# Reshaping a nanobody against a nematode glutathione transferase

The surface that this nanobody covered was a largely helical patch on a glutathione transferase from Strongyloidea. Aliphatic and aromatic side chains lay together there, with charged residues alongside them. All structures here were computed rather than measured, as was each verdict on whether a change strengthened binding, weakened it or left it alone.

Target sequence: MQDKLFKEVFLPARDKFFGFMTKFLKESKSGYLVGDSLTFADLYLAETSAEFAKDFPSTYDGFPEVKAHAEKIRSIPALKKWIETRPVTKF

Starting nanobody: QLQLVESGGGLVQAGGSMRLSCAASGSISLNIMGWHRQAPGKQRELVAAILFFTTTYDDSVKGRFTISRDNTKNTVYLQMNSLKVEDTAVYYCARYDLSQRLPAYWGQGTQVTVSS

Predicted complex (target, then binder):
Amino acid sequence: MQDKLFKEVFLPARDKFFGFMTKFLKESKSGYLVGDSLTFADLYLAETSAEFAKDFPSTYDGFPEVKAHAEKIRSIPALKKWIETRPVTKF
Amino acid sequence: QLQLVESGGGLVQAGGSMRLSCAASGSISLNIMGWHRQAPGKQRELVAAILFFTTTYDDSVKGRFTISRDNTKNTVYLQMNSLKVEDTAVYYCARYDLSQRLPAYWGQGTQVTVSS
């Protein structure tokens, strides 16, 4: 079951999603997904990739722009404070 | 806590069709969502799973069942066509926590009974 979900669902979904994000990030001049400032889209991508990376060390393999984006977003001081103070639940 | 509520089960004739729904009380957009089933005296088994638009199916249901999702409604669907008596089971919706690789949340289940 776990190998099936990884090979048939996670990897193809990751490749397609990160492929699109890489295209957008390569076209971005600001380093953000939409326009020149932080939006929810950036938070969504950064959080998604971080959740994936918890289980799969190879999550960013082949997607250096997504990795760099995640590092940029999680380095924002206001976001770091919010992350540190939110409830620690899986919900 | 996340709640998953299945609906749409019931009695259906072999060869018939049925659509199951799974309503989530919170966001499911980042998670693998799955349908499992448990026939009497058997272990619960994966039927189908989805993440974004990527799907997988158990071999016994390929070509007959389709999993889909509507993120605006936090709902996952299982369209079941060409039903067989062997599809009789309690069907459960599940959300996978990527960090645990196992379902973290289960619904209560909905009974599907396929009569010959």

Numbering runs sequentially along each chain and follows no antibody scheme.

In the starting model, the binder's CDR1 loop placed L30 on target T48 and I32 on target V9. CDR2 lay along the target helix running from K4 to F17, while CDR3 reached target Q2, L5 and D55. A script made each variant from the best design so far, here called the template.

## L51->I/Y96->V/D97->P

Compared with the template, this variant was predicted to reduce affinity greatly. Binder L51 in CDR2 had rested on target F10 and A13. In CDR3, Y96 had covered target L5, and D97 had grazed target D55. Isoleucine and valine branch near the backbone and proline restricts it, so both loops may have been distorted, but the variant could not be placed reliably on the target.

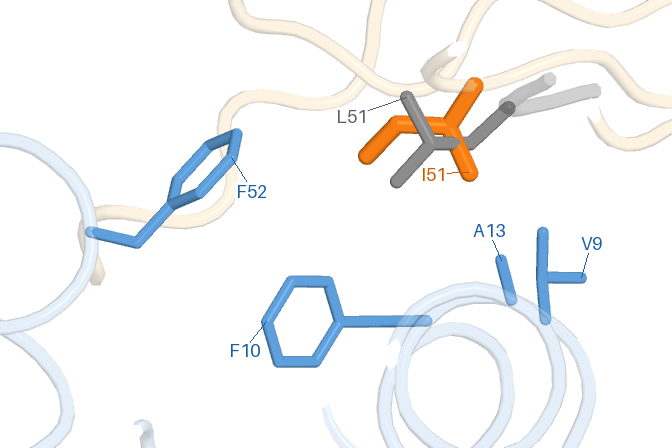
L51->I beside target V9, F10, A13 and F52, with the old side chain gray, the new one orange and target residues blue. In every panel, a dashed line is a polar contact in that particular model; the text goes by what most predictions agree on, which may be fewer bonds.

## A49->F/F52->M/T56->Q

With these CDR2 changes, predicted affinity fell sharply. Binder F52 had nestled against target F17 and the target's own F52, while binder T56 had hydrogen-bonded to target K4 and E8. The new contacts were uncertain. Methionine may have lost the aromatic fit, or phenylalanine may have crowded the spot where binder A49 had skimmed target L5 and V9.

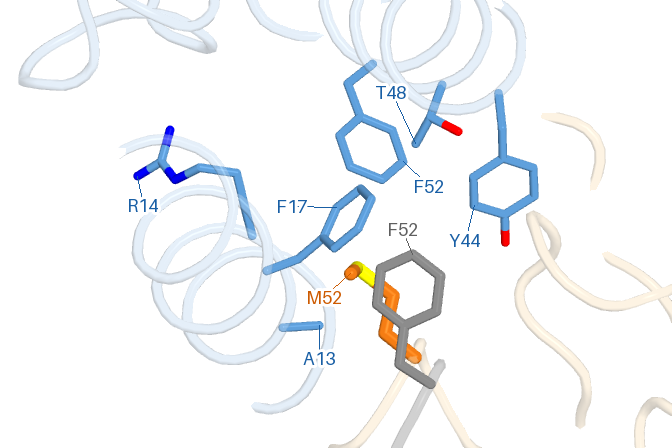
F52->M laid onto the template's pose, near target F17, Y44, T48 and F52.

## T54->A/S99->L

This pair made modelled binding weaker. Binder T54 in CDR2 had touched target V9, P12 and A13, and S99 in CDR3 had formed a backbone hydrogen bond with target D55. Alanine offers less surface for packing, and leucine is an awkward neighbor for a carboxylate, although no dependable structure confirmed either explanation.

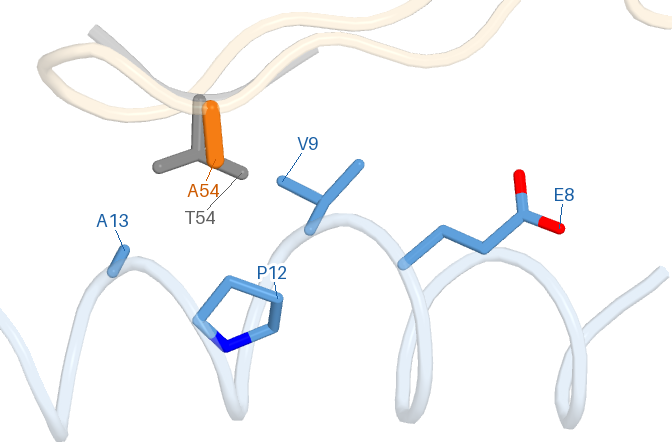
T54->A beside target E8, V9, P12 and A13.

## L51->W/T55->R/R101->Y

Bearing these substitutions, the nanobody was expected to bind less strongly. Binder T55 had only brushed target E8 and V9, and R101 in CDR3 had leaned on target Q2. Tryptophan may have been too bulky for leucine's place against target F10 and A13, but the variant's position was unresolved.

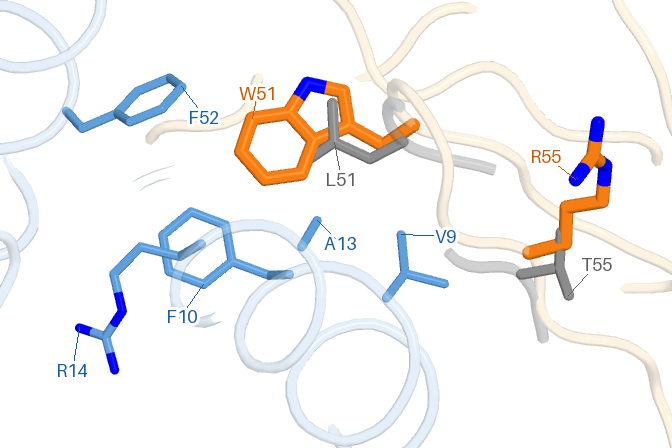
L51->W/T55->R with target V9, F10, A13, R14 and F52.

## L30->Y/L51->V/Y105->L

When evaluated, this combination hurt predicted binding. It put a large ring where binder L30 had met target T48 and shortened the side chain facing target F10. Binder Y105 in CDR3 had made no lasting contact. No trustworthy arrangement emerged to show which change mattered.

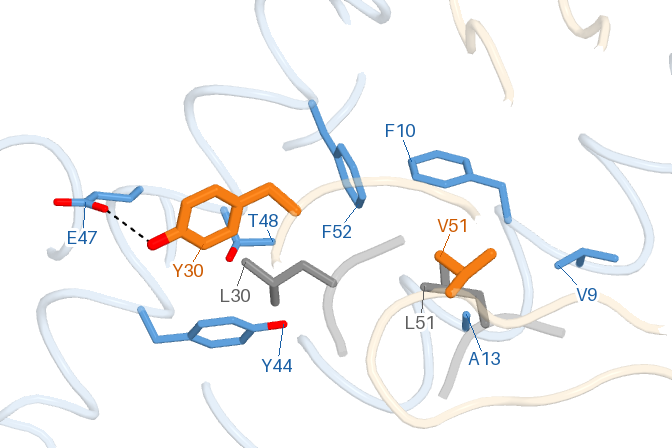
L30->Y/L51->V with target F10, A13, Y44, E47 and T48.

## I32->P/Y96->T/D97->R

Relative to the template, these changes were predicted to lower affinity. Binder I32 and Y96 had covered target V9 and L5, hydrophobic neighbors one helical turn apart. Proline and threonine may have covered them less well, though the complex was too uncertain to reveal this or the arginine's role.

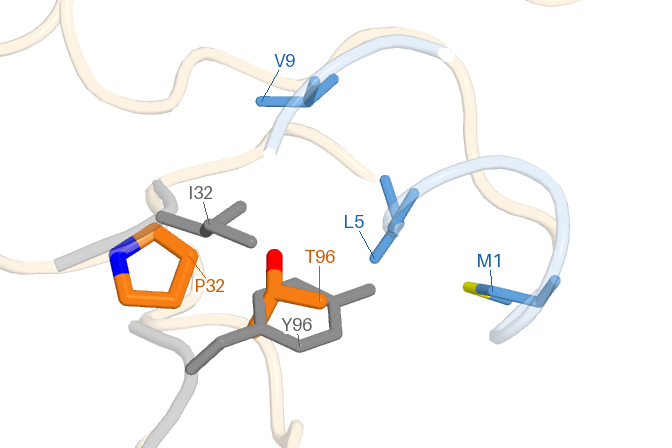
I32->P/Y96->T laid onto the template's pose, near target M1, L5 and V9.

## T54->I/Y96->F/L98->I

With this trio, computed affinity dropped. The changes removed hydroxyl groups from binder positions 54 and 96, which had faced target V9 and L5 respectively, and reshaped CDR3 residue 98, which had lightly touched target D55. The old contacts did not explain the loss, and new ones could not be assigned.

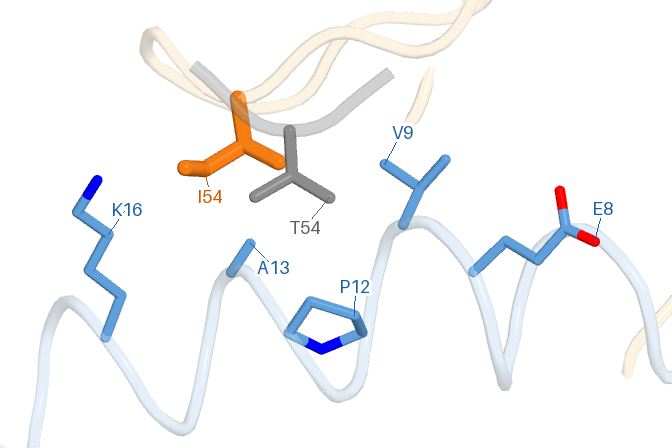
T54->I beside target E8, V9, P12, A13 and K16.

## T54->S/S99->G

These changes made predicted binding weaker. Serine lacks the methyl group that binder T54 may have used against target V9, P12 and A13, and glycine may have loosened CDR3 near target D55. The model did not settle on a clear binding mode.

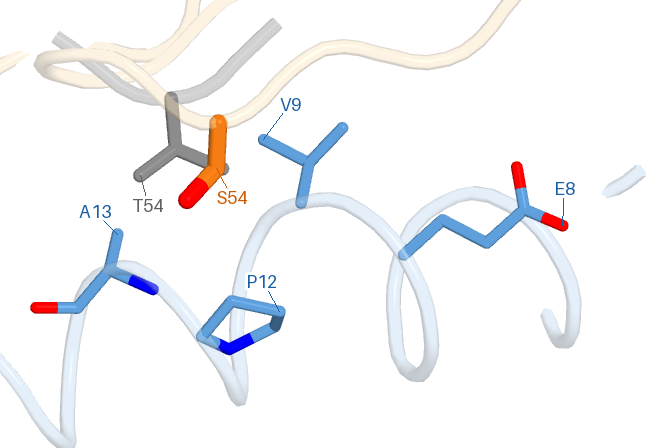
T54->S beside target E8, V9, P12 and A13.

## F53->G/D97->F

Carrying this pair, the nanobody was predicted to bind more strongly. Binder position 53 in CDR2 had no persistent target contact before or after. Binder D97 had grazed target D55, whereas F97 held no steady contact. Elsewhere, binder Q100 gained packing against target Q2.

Removing a negative charge near target D55 may have eased repulsion, or glycine may have relaxed the CDR2 turn, but direct contacts explained little. This variant became the template.

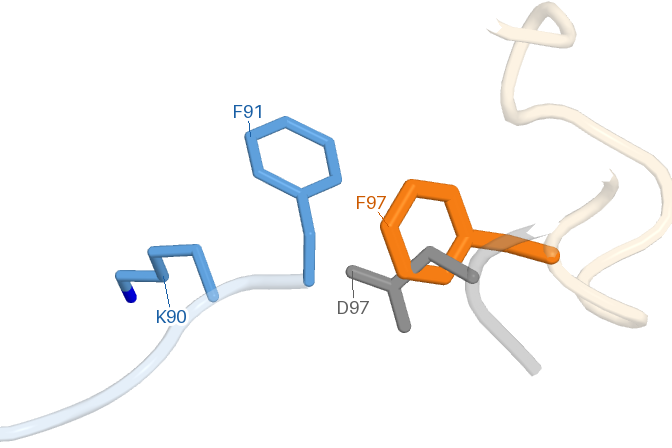
D97->F with target K90 and F91.

## L51->Q/T54->V/L102->V

On evaluation, this set badly hurt modelled binding. In the template, binder L51 sat among target F10, A13 and F52, a greasy setting that probably suited a polar amide poorly. Binder T54 also lost its hydroxyl, while L102 in CDR3 had lacked a regular partner. The variant had no reliable placement.

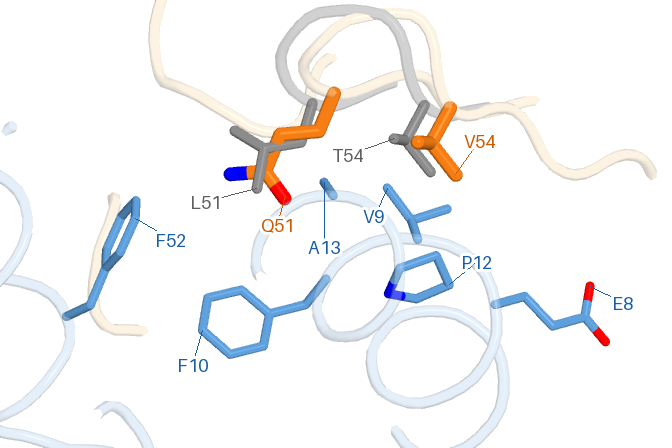
L51->Q/T54->V with target V9, F10, P12, A13 and F52.

## A49->S/F97->L/L98->F

Against the template, this variant was predicted to lose a great deal of affinity. Binder L98 had by now settled against target F10, D55 and F56, whereas binder A49 and F97 made little or no contact. A rigid ring at 98 may not have fitted, though the new geometry remained uncertain.

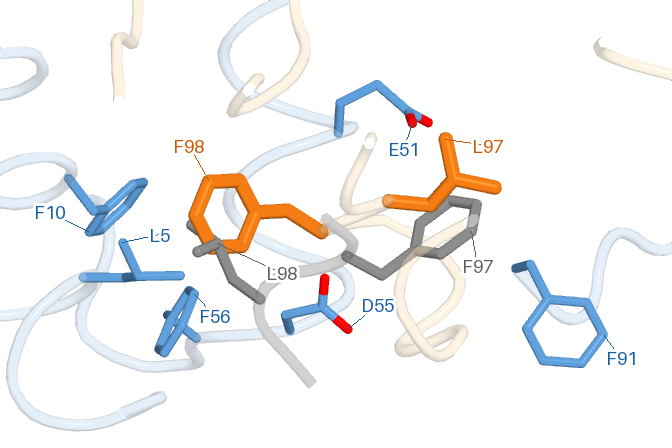
F97->L/L98->F laid onto the template's pose, near target L5, F10, D55 and F56.

## T56->Y/F97->D

With these changes, expected affinity fell. Binder T56 had hydrogen-bonded to target E8 and touched target V9, and tyrosine traded those contacts for packing on target K4 and L5. The restored D97 found no steady partner. Binder R101 gained a salt bridge to target D3, but framework L46 lost target K4 and binder Q100 lost target Q2. Either the missing hydrogen bond or the returning charge could have been responsible.

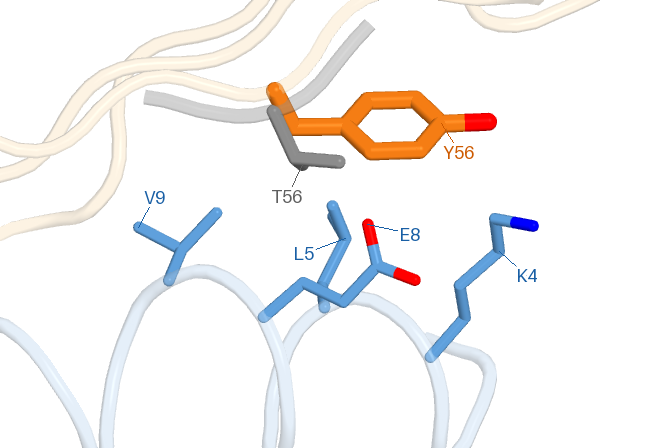
T56->Y beside target K4, L5, E8 and V9.

## I32->W/Y57->W/L102->V

This combination made computed binding much weaker. Binder I32 had fitted against target L5 and V9, while Y57 in CDR2 had only skimmed target K4 and binder L102 had no stable contact. Tryptophan at 32 may have held the target helix away, but no convincing complex emerged to check this.

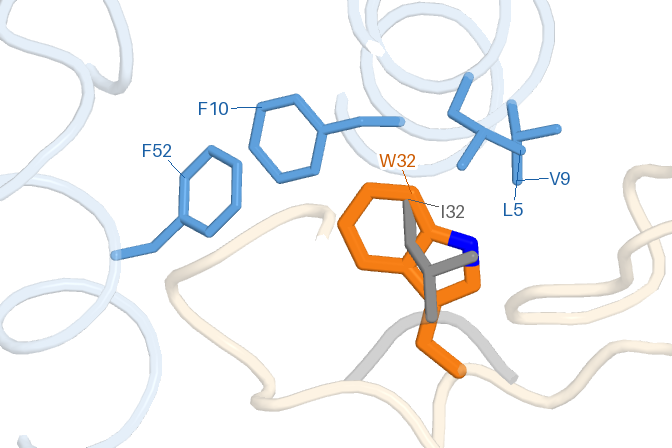
I32->W beside target L5, V9, F10 and F52.

## Y96->L/L98->V/S99->N

Bearing these CDR3 substitutions, the nanobody was predicted to bind far more strongly. Binder L96 kept tyrosine's contact with target L5. Binder V98 retained target F10 and D55, gave up F56, and reached L5 and F6. Both V98 and N99 made backbone hydrogen bonds to target D55, where the template's residues had only packed.

Elsewhere, binder I32 moved from target V9 to F10, binder F52 gained target T48, and binder R95 formed a salt bridge with target E51. Binder L46 lost target K4. Smaller side chains at 96 and 98 may have let the loop seat more closely. All three changes were carried forward in the new template.

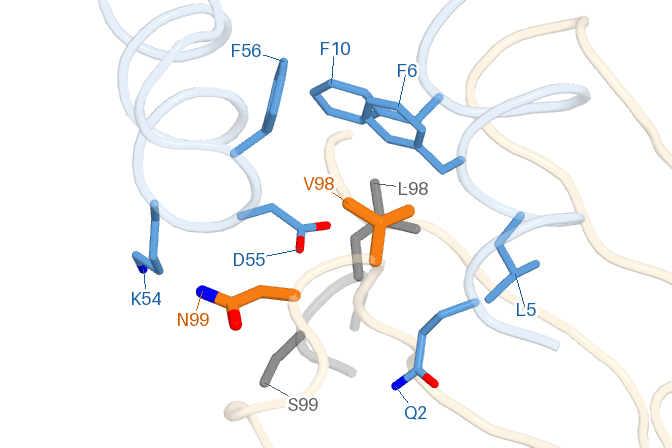
L98->V/S99->N with target L5, F6, F10, D55 and F56.

## F97->D/V98->L/N99->S

Evaluated together, these reversions severely hurt predicted binding. Binder F97 had come to rest on target D55, and aspartate put a like charge beside it. Binder L98 touched target Q2, L5, F6 and F56 but lost F10 and D55, and neither position 98 nor 99 kept its backbone hydrogen bond. Binder L30, I32 and F52 also lost target E47, F10 and T48 respectively, suggesting a shift across the interface.

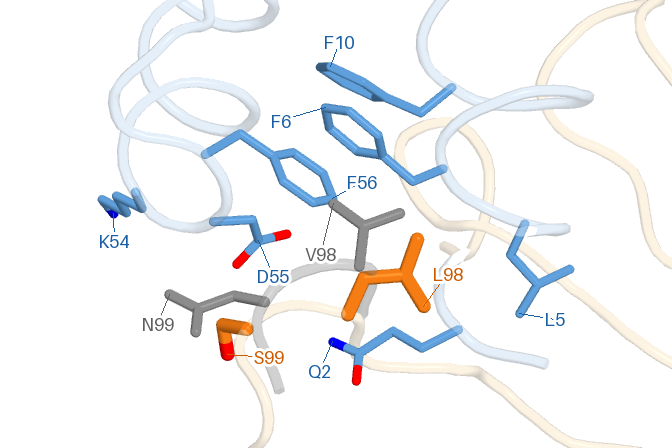
V98->L/N99->S with target Q2, L5, F6, F10, D55 and F56.

## L30->W/L51->V/V98->L

Compared with the template, this set was predicted to cut affinity steeply. Binder L30 had lain among target Y44, E47, T48 and E51, where tryptophan may have been too large. Binder L51 and V98 had both met target F10, so resizing them may have spoiled that packing. The variant's own contacts could not be established.

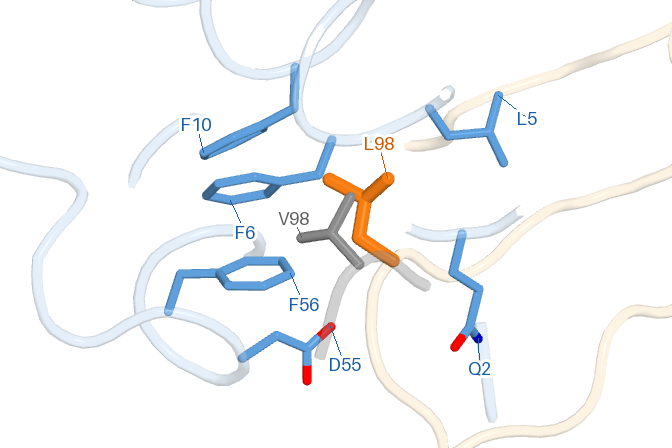
V98->L beside target L5, F6, F10, D55 and F56.

## V98->L/N99->S

With this pair, modelled affinity fell a long way. Binder L98 kept valine's partners and its backbone hydrogen bond, but S99 only brushed target D55, and binder I32 lost target F10. Because L96 and F97 stayed in place, the result showed that V98 and N99 mattered as a pair, without separating their contributions.

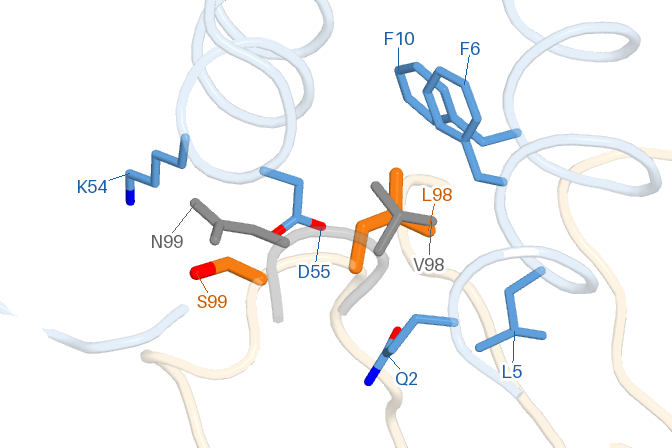
V98->L/N99->S with target L5, F6, F10, K54 and D55.

## F53->G/Y96->L/D97->F/L98->V/S99->N

The best design overall carried these five changes. It had a confidently modelled interface and was predicted to bind far better than the starting nanobody.

Final sequence: QLQLVESGGGLVQAGGSMRLSCAASGSISLNIMGWHRQAPGKQRELVAAILFGTTTYDDSVKGRFTISRDNTKNTVYLQMNSLKVEDTAVYYCARLFVNQRLPAYWGQGTQVTVSS

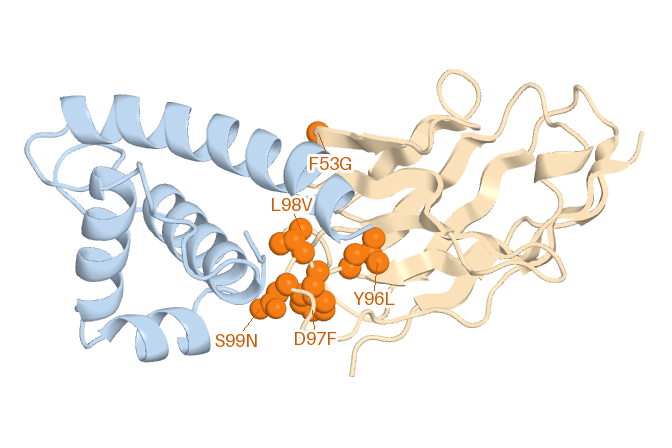
The final complex, with the target pale blue, the binder pale orange and side chains that differ from the start as orange spheres.

## What this target wants from a binder

The predictions favored moderately sized aliphatic side chains on the hydrophobic patch: binder I32, L51 and V98 around target F10, L96 on target L5, and L30 by target Y44 and T48. Binder F52 supplied a ring against target F17 and F52, while T54 fitted against target V9 and A13.

At the charged rim, they favored hydrogen bonds from binder T56 to target E8, backbone hydrogen bonds linking binder Y57 to target K4 and binder V98 and N99 to target D55, and a salt bridge from binder R95 to target E51. The preferred design also had glycine at 53 and an uncharged phenylalanine at 97.

Every variant combined changes, so warnings about single binder positions remain inferences. The predictions argued against large aromatics at 30, 32, 49, 51, 56 and 98, against replacing L51 or T54 even conservatively, against an acid at 97 beside target D55, and against returning 98 and 99 together to leucine and serine.